The target is a DUF4888 domain-containing protein from Staphylococcus, possibly just one domain of it: MWKNVRDALKEANIIDGNENETIDVNYKLKNGSENKISANGNSNGDFSKQNIDIESLTTINIKKVNISNFNERIDANNTWKNLTNKLKGQKIIKDGDKVTIHSKDQKDPKISGIVGQDFTEHKNYMLYKKDIDKITIN

The starting design is a 70-residue minibinder: QEEEQLFITEEQVQQFQQQLQRLRQRLRNNQQRQGGSQEEQQRLEANIRMAEERLQGFQQQRQRLLRALA

Structure prediction before any mutation:
Amino acid sequence: MWKNVRDALKEANIIDGNENETIDVNYKLKNGSENKISANGNSNGDFSKQNIDIESLTTINIKKVNISNFNERIDANNTWKNLTNKLKGQKIIKDGDKVTIHSKDQKDPKISGIVGQDFTEHKNYMLYKKDIDKITIN
Amino acid sequence: QEEEQLFITEEQVQQFQQQLQRLRQRLRNNQQRQGGSQEEQQRLEANIRMAEERLQGFQQQRQRLLRALA
């Protein structure tokens, strides 16, 4: 799970996939317990038993240090669609899930939509890549 | 269960301990060479702080799980 989430974040251009990033993947087990796998953006993601008895992905937290490009921006609509299409293709999320991309800039909207529905909001709204720090799945 | 959570958590502790060992060695190497980079020093220190925060969190979780299994 962790590696597929990391790859989806990289393909959506939310991360670069390097050592200056820490990706926390939080998930529910089928018994209702929550667990977390963390690694840097360049990790191979070879973690034992991470896929056993997983019910659902709940939260992705992203921490970035040593940022080299503070001005890089990404389109909120395209990023949401690219991220959710990749996660769905990996069977990590499914139709009906609500996915929200969060920015640490309080002036940014929450970029939220339902997987499997047309996502027409936030077209041409530019997020700073450095500010994206959390993704929630409900 | 808690046993599987403990196994995953202990794996996470070990991996961050190994990462910190490598980062601290890189920091020592940068400090010891003539012309060592202050920019590299600062980058390594930021990476070390980030890894230490994760390690502390997983060590606390390990303690909680051990108490729950006792």
């Amino acid at each position: 799970m962790w590696k597929n989430v990391r790859d989806a974040l990289k393909e959506a251009n939310i991360i670069d996939g390097n050592e200056n990033e820490t990706i926390d993947v939080n998930y529910k087990l089928k018994n209702g317990s929550e667990n977390k796998i963390s690694a840097n953006g360049n990790s191979n993601g070879d973690f034992s038993k991470q896929n056993i008895d997983i019910e659902s992905l709940t939260t992705i937290n992203i921490k970035k240090v040593n940022i080299s490009n503070f001005n890089e921006r990404i389109d909120a609509n395209n990023t949401w669609k690219n991220l959710t299409n990749k996660l769905k293709g990996q069977k990590i999320i499914k139709d009906g899930d609500k996915v929200t991309i969060h920015s640490k800039d309080q002036k940014d909207p929450k970029i939220s939509g339902i997987v499997g529905q047309d996502f027409t909001e936030h077209k041409n709204y530019m997020l700073y890549k450095k500010d994206i720090d959390k993704i929630t799945i409900n | 269960q808690e046993e599987e959570q403990l196994f995953i958590t202990e794996e996470q502790v070990q991996q961050f301990q190994q990462q910190l060992q490598r980062l601290r060695q890189r920091l020592r190497n940068n400090q010891q060479r003539q012309g060592g980079s202050q920019e590299e020093q600062q980058r390594l220190e930021a990476n070390i702080r980030m890894a230490e925060e994760r390690l502390q969190g997983f060590q606390q979780q390990r303690q909680r799980l051990l108490r729950a299994l006792a």

The site is a group of strands and loops lying mostly between target E19 and N66. The binder's first helix runs past target I37, S38 and F47, and its second past target N20, T22, D24 and V65. All structures here are modeled, and every effect on binding is an estimate that no experiment has tested. Each mutant is made from the baseline, the best design so far, and compared with it.

Q: How does Q1D/E53R change predicted affinity for the target?

A: It probably lowers it greatly. Binder Q1, at the chain's tip, only grazes target N31, and E53 in helix 2 has no lasting partner. The mutant cannot be placed reliably, and these sparse contacts do not explain why.

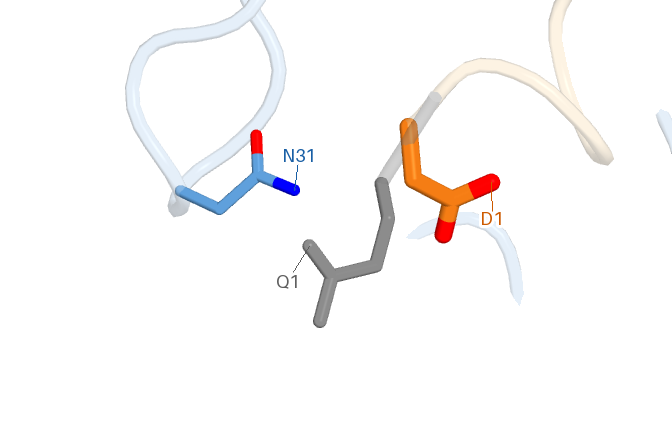
Q1D near target N31, with the old side chain gray, the new one orange and target residues blue. Here and below, any dashes link polar atoms that lie close in one sampled model; the text counts only contacts that most of the models share.

Q: Does E4A/Q61E cost us anything in modeled binding?

A: Yes, a great deal. Binder position 4 in helix 1 brushes target I52 either way, and position 61 in helix 2 stays unengaged. Elsewhere, binder F7 leaves target K49 and binder M50 leaves target N20. Those losses may outweigh gains such as a salt bridge from binder E53 to target K63.

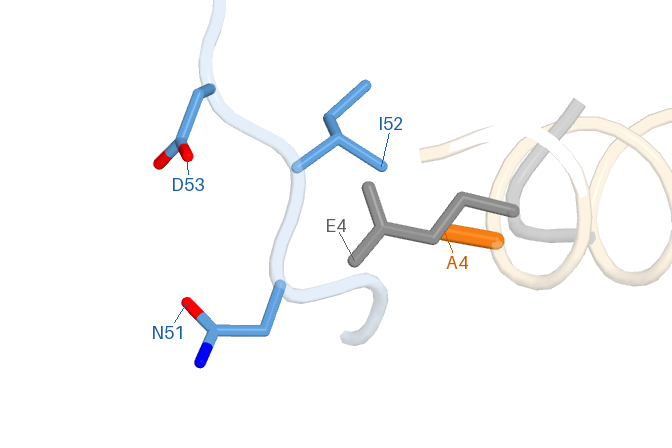
E4A beside target N51, I52 and D53.

Q: What's the verdict on F16H/A46Q?

A: Unfavourable, with far weaker predicted binding. Binder F16 rests against target S38, and A46 against target V65. Both edits put polar groups where nonpolar ones sat, and glutamine may also crowd the valine, but the mutant has no dependable pose to check.

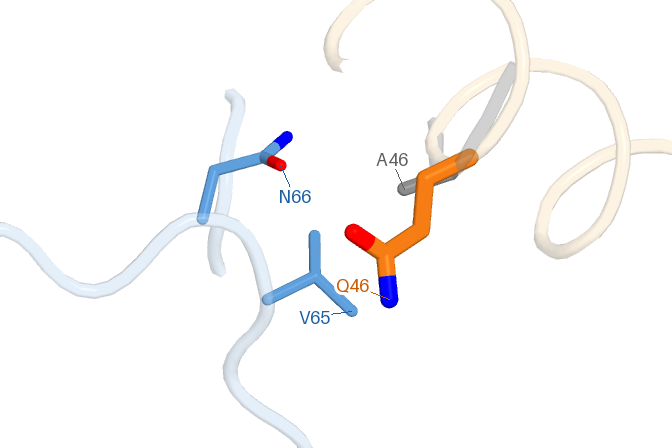
A46Q beside target V65 and N66.

Q: Claim: the M50K/R54T mutant is predicted to bind better than the baseline. Agree or disagree?

A: Disagree; it is expected to bind far worse, and its placement is uncertain. In helix 2, binder M50 nestles among target N20, T22, K63 and V65, while R54 lies against target T22 and forms a salt bridge with target D24. Lysine would bring positive charge near target K63, and threonine cannot replace the bridge. Either could be responsible.

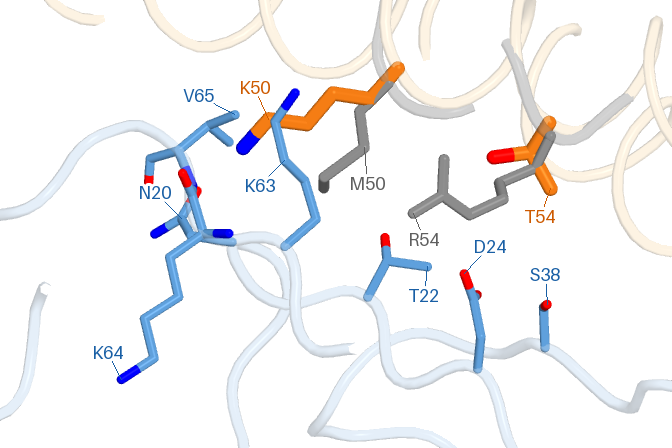
M50K/R54T laid onto the earlier pose, near target N20, T22, D24, K63 and V65.

Q: May I ask whether Q15Y/F58I is good or bad news for binding?

A: Good news, by prediction. Binder Q15 in helix 1 touches only target F47. Tyrosine keeps that contact, reaches target A39 and S43, and hydrogen-bonds to the backbone of target N40. Its broad ring and polar tip plausibly outweigh the loss of binder F58's contacts with target K36 and S38. Both edits enter the baseline.

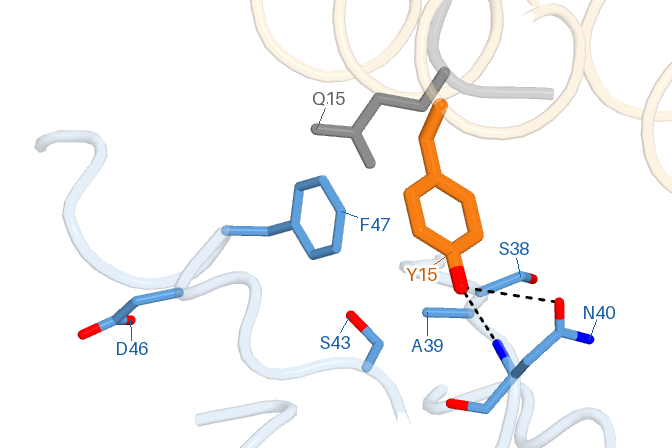
Q15Y among target A39, N40, S43 and F47.

Q: What happens to affinity when E4Y/E11W is introduced?

A: Predicted affinity falls steeply. Binder Y4, replacing a loosely engaged glutamate, meets target Q50 and hydrogen-bonds to its backbone. Binder position 11 trades its hydrogen bond to target Q50 for contact with target F47, which binder Y15 loses. The bulky tryptophan may be displacing a useful neighbour.

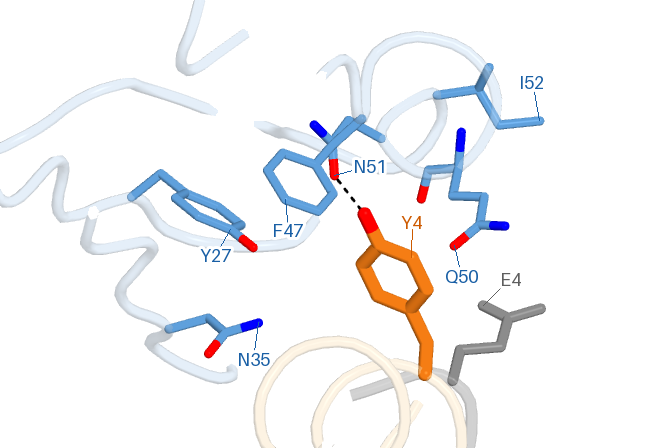
E4Y near target F47, Q50, N51 and I52.

Q: How does R43Y/I58F change affinity for the target?

A: It probably raises it. Binder R43 in helix 2 touches target N66 and bonds to it through its own backbone. Tyrosine keeps both interactions and adds packing and hydrogen bonds with target E19 and N20. Restored binder F58 again covers target K36 and S38. Either edit may help, despite small losses elsewhere, and both are carried forward.

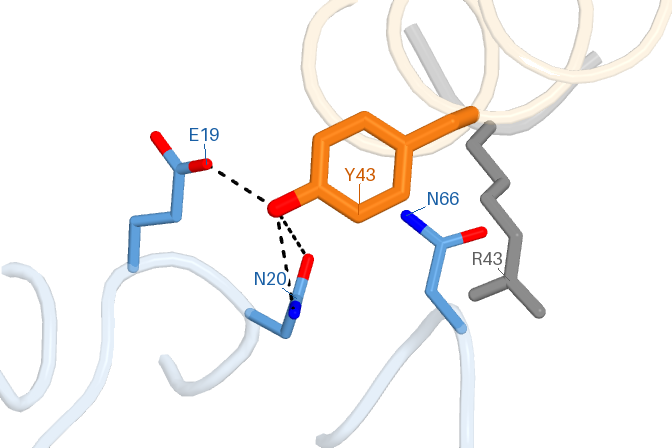
R43Y beside target E19, N20 and N66.

Q: Does F16Q/N47Q cost us anything in modeled binding?

A: Yes, much is lost. Binder F16 gives up the ring that lies against target S38, and N47 in helix 2, hydrogen-bonded to target N20, grows by a carbon. With no trustworthy pose, the blame cannot be divided.

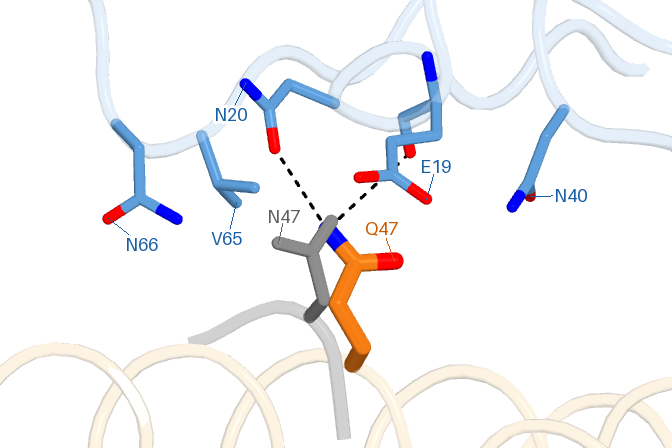
N47Q near target E19, N20 and N66.

Q: What's the verdict on Q5E/F16Y?

A: Strongly unfavourable for predicted binding. The binder shifts, position 5 in helix 1 loses its hydrogen bond to the backbone of target E34, and position 16 leaves target S38. Glutamate cannot donate a hydrogen bond as glutamine does, and tyrosine's hydroxyl may not fit where phenylalanine did.

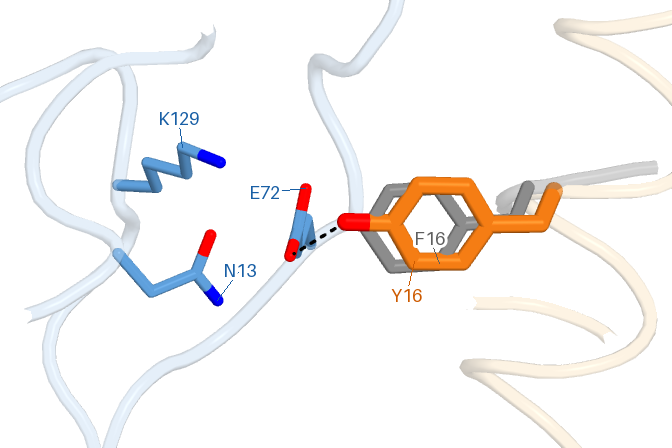
F16Y with the old binder laid onto the new pose, near target N13, E72 and K129.

Q: Claim: the Q1K/Q42R mutant is predicted to bind better than the baseline. Agree or disagree?

A: Disagree; it comes out about equal. Binder K1 settles against target S33, which glutamine only skimmed, while binder position 42 just brushes target N66 before and after. Both seem peripheral here, and neither edit is kept.

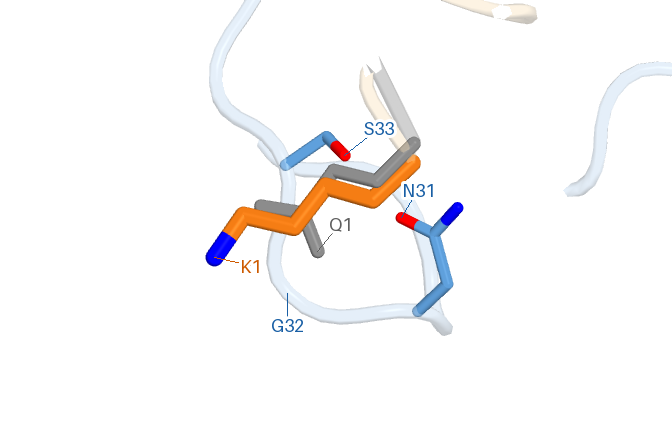
Q1K beside target N31, G32 and S33.

Q: May I ask whether F7Y/I8T is good or bad news for binding?

A: Very bad news, in the prediction. Both helix 1 residues start with only light contacts. Binder Y7 presses closer to target S48 and K49, and T8 touches target I37 and hydrogen-bonds to the backbone of target F47. These apparent gains leave the decline unexplained.

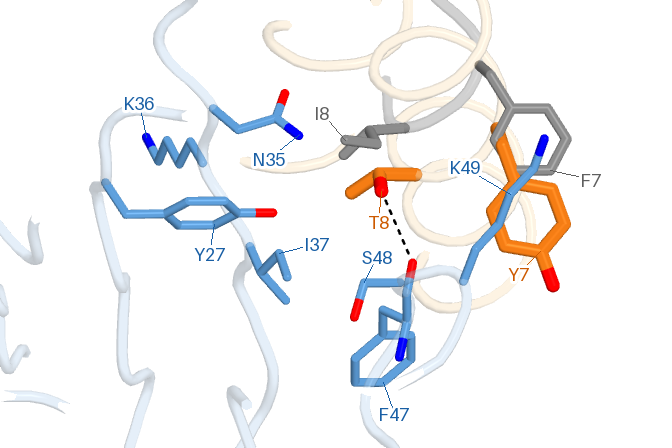
F7Y/I8T near target I37, F47, S48 and K49.

Q: What happens to affinity when I8L/Y15N is introduced?

A: Computed affinity drops sharply, and no reliable pose emerges. Leucine reshapes a binder side chain that lightly touches target Y27 and I37. Asparagine is probably too short to span target A39, F47 and the N40 backbone as binder Y15 does, making it the likelier culprit.

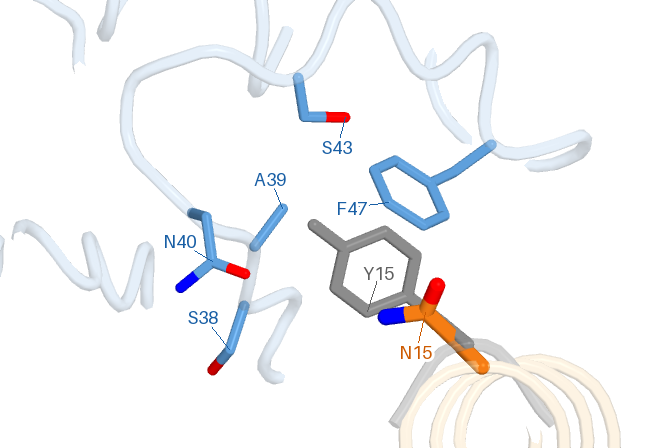
Y15N laid onto the earlier pose, near target A39, N40 and F47.

Q: How does F7H/Y15F change affinity for the target?

A: It probably lowers it greatly, leaving the binder's position unresolved. Phenylalanine keeps binder Y15's ring but lacks the hydroxyl for bonding to the target N40 backbone. That suggests the hydroxyl matters, although histidine at binder position 7, near target S48 and K49, could also hurt.

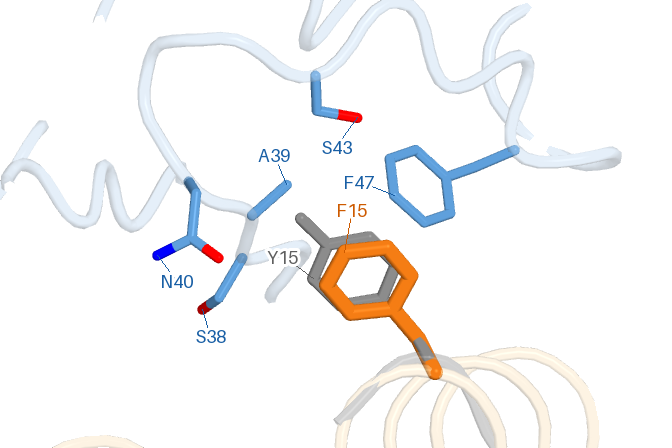
Y15F laid onto the earlier pose, near target A39, N40, S43 and F47.

Q: Does I8P/Y43S cost us anything in modeled binding?

A: Yes, heavily, and no convincing pose remains. Proline at binder position 8, near target I37, may distort helix 1. Serine keeps a hydroxyl at binder position 43 but lacks the ring and reach that engage target E19, N20 and N66.

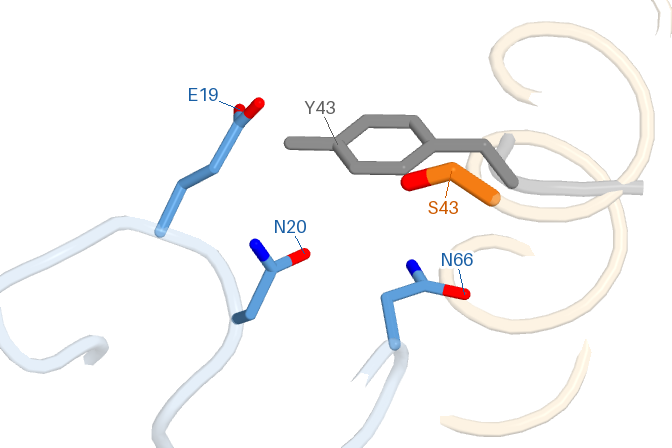
Y43S laid onto the earlier pose, beside target E19, N20 and N66.

Q: What's the verdict on E4L/R26Q?

A: Unfavourable, with weaker predicted binding, though the drop is less severe. Binder L4 makes firmer contact with target L29 than glutamate did. However, neutral glutamine removes the salt bridge from binder R26 in helix 1 to target E19, which probably costs more than leucine gains.

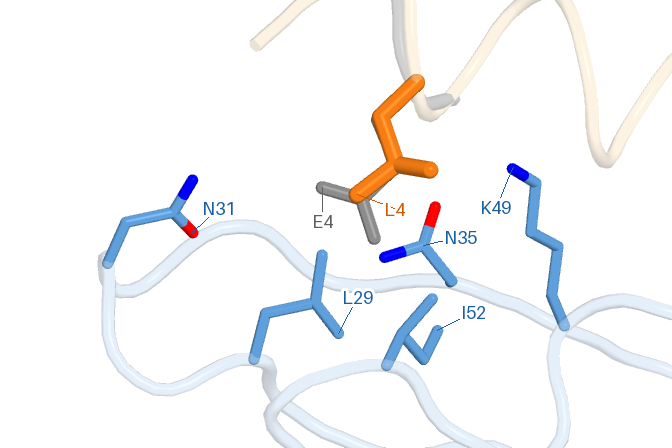
E4L near target L29, N31 and I52.

Q: Claim: the Q5W/I8Q mutant is predicted to bind better than the baseline. Agree or disagree?

A: Disagree; it's about equal. Binder W5 gives up the bond to the target E34 backbone, but covers target L29, S33 and N35 and hydrogen-bonds to the last. Binder Q8 fits against target I37 and I52 and hydrogen-bonds to target Y27, N35 and the F47 backbone. Stripping water from these polar groups may cancel the gains. The baseline stays.

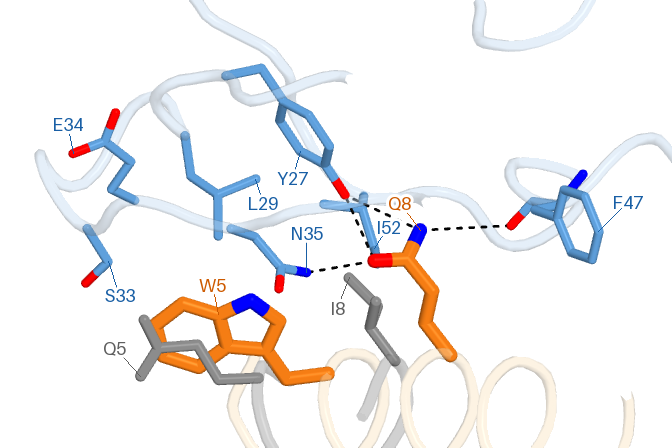
Q5W/I8Q among target Y27, L29, S33, N35, F47 and I52.

Q: May I ask whether Q1S/N47Q is good or bad news for binding?

A: Bad news, with a large predicted loss. Binder position 1 remains barely engaged near target N31. Binder Q47 retains the hydrogen bond to target N20 and adds contact with target E19. The contacts do not explain the loss, but both mutants carrying N47Q fare poorly, hinting that length matters.

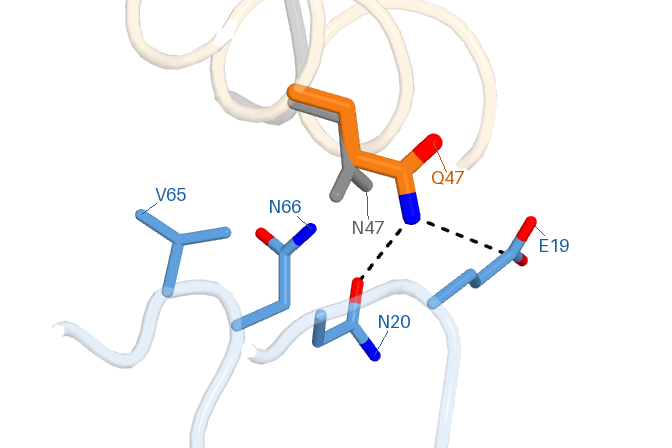
N47Q beside target E19, N20, V65 and N66.

Q: What happens to affinity when Q1I/N47D is introduced?

A: Predicted affinity falls a long way. Binder I1 gains contact with target N31, but D47 loses the hydrogen bond to target N20 and puts negative charge beside target E19. Binder Y43 also stops resting against that glutamate. Repulsion is a plausible cause.

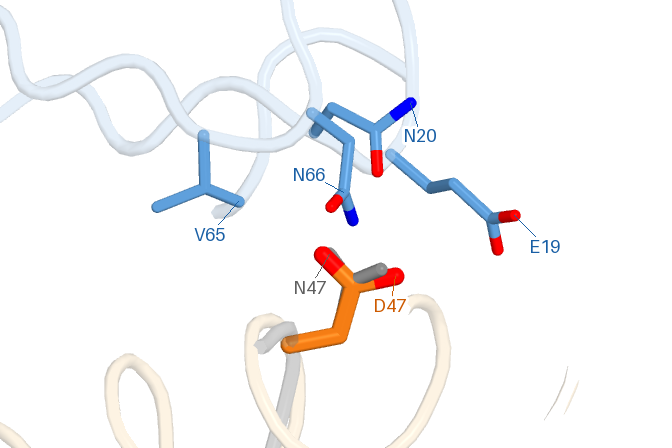
N47D beside target E19, N20, V65 and N66.

Q: How does Q5I/A51N change affinity for the target?

A: It probably raises it. Binder I5 exchanges the bond to the target E34 backbone for packing against target L29 and N35. In helix 2, previously unengaged binder position 51 now hydrogen-bonds to target N40. Binder M50 and R54 also regain contact with target E21 and D24, respectively. Either edit could drive the gain, and both are kept.

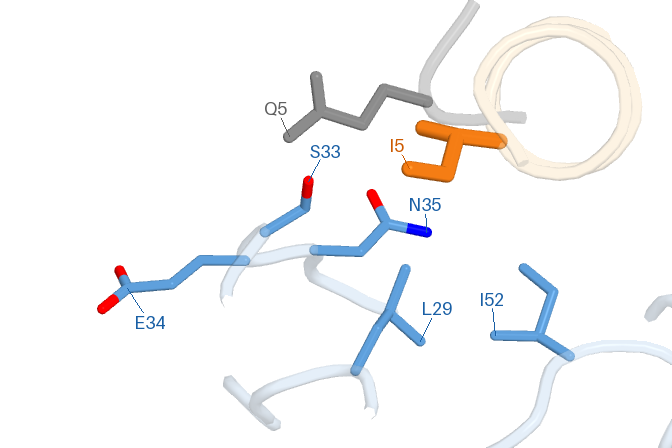
Q5I near target L29, E34 and N35.

The best design overall carries Q5I/Q15Y/R43Y/A51N and is predicted to bind far better than the start, with a confidently modeled interface: QEEEILFITEEQVQYFQQQLQRLRQRLRNNQQRQGGSQEEQQYLEANIRMNEERLQGFQQQRQRLLRALA

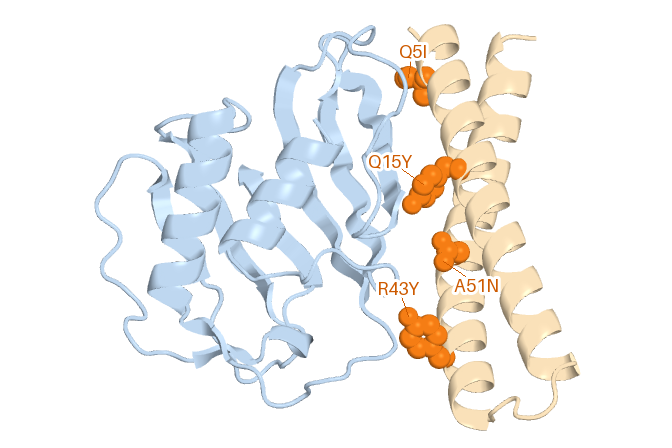
The final complex, with the target pale blue, the binder pale orange and side chains that differ from the start as orange spheres.

The predictions favor a binder that engages this target with both helices, though paired edits leave each residue's share uncertain. In helix 1, they favor isoleucine at position 5 against target L29, tyrosine at 15 spanning target F47 and the N40 backbone, phenylalanine at 16 against target S38, and arginine at 26 opposite target E19. Binder I8 and Q12 against target I37, and E11 bonded to target S48, support that face.

In helix 2, they favor tyrosine at 43 over target E19, N20 and N66, and asparagines at 47 and 51 for hydrogen bonds to target N20 and N40. Uncharged, flexible M50 lies between target T22 and V65, R54 pairs with target D24, and F58 covers target K36 and S38.

The predictions argue against shrinking either tyrosine, dropping the hydroxyl at binder position 15, making position 16 more polar, lengthening the side chain at 47, placing negative charge near target E19, or removing the arginine salt bridges. Extra contacts alone do not ensure better predicted binding.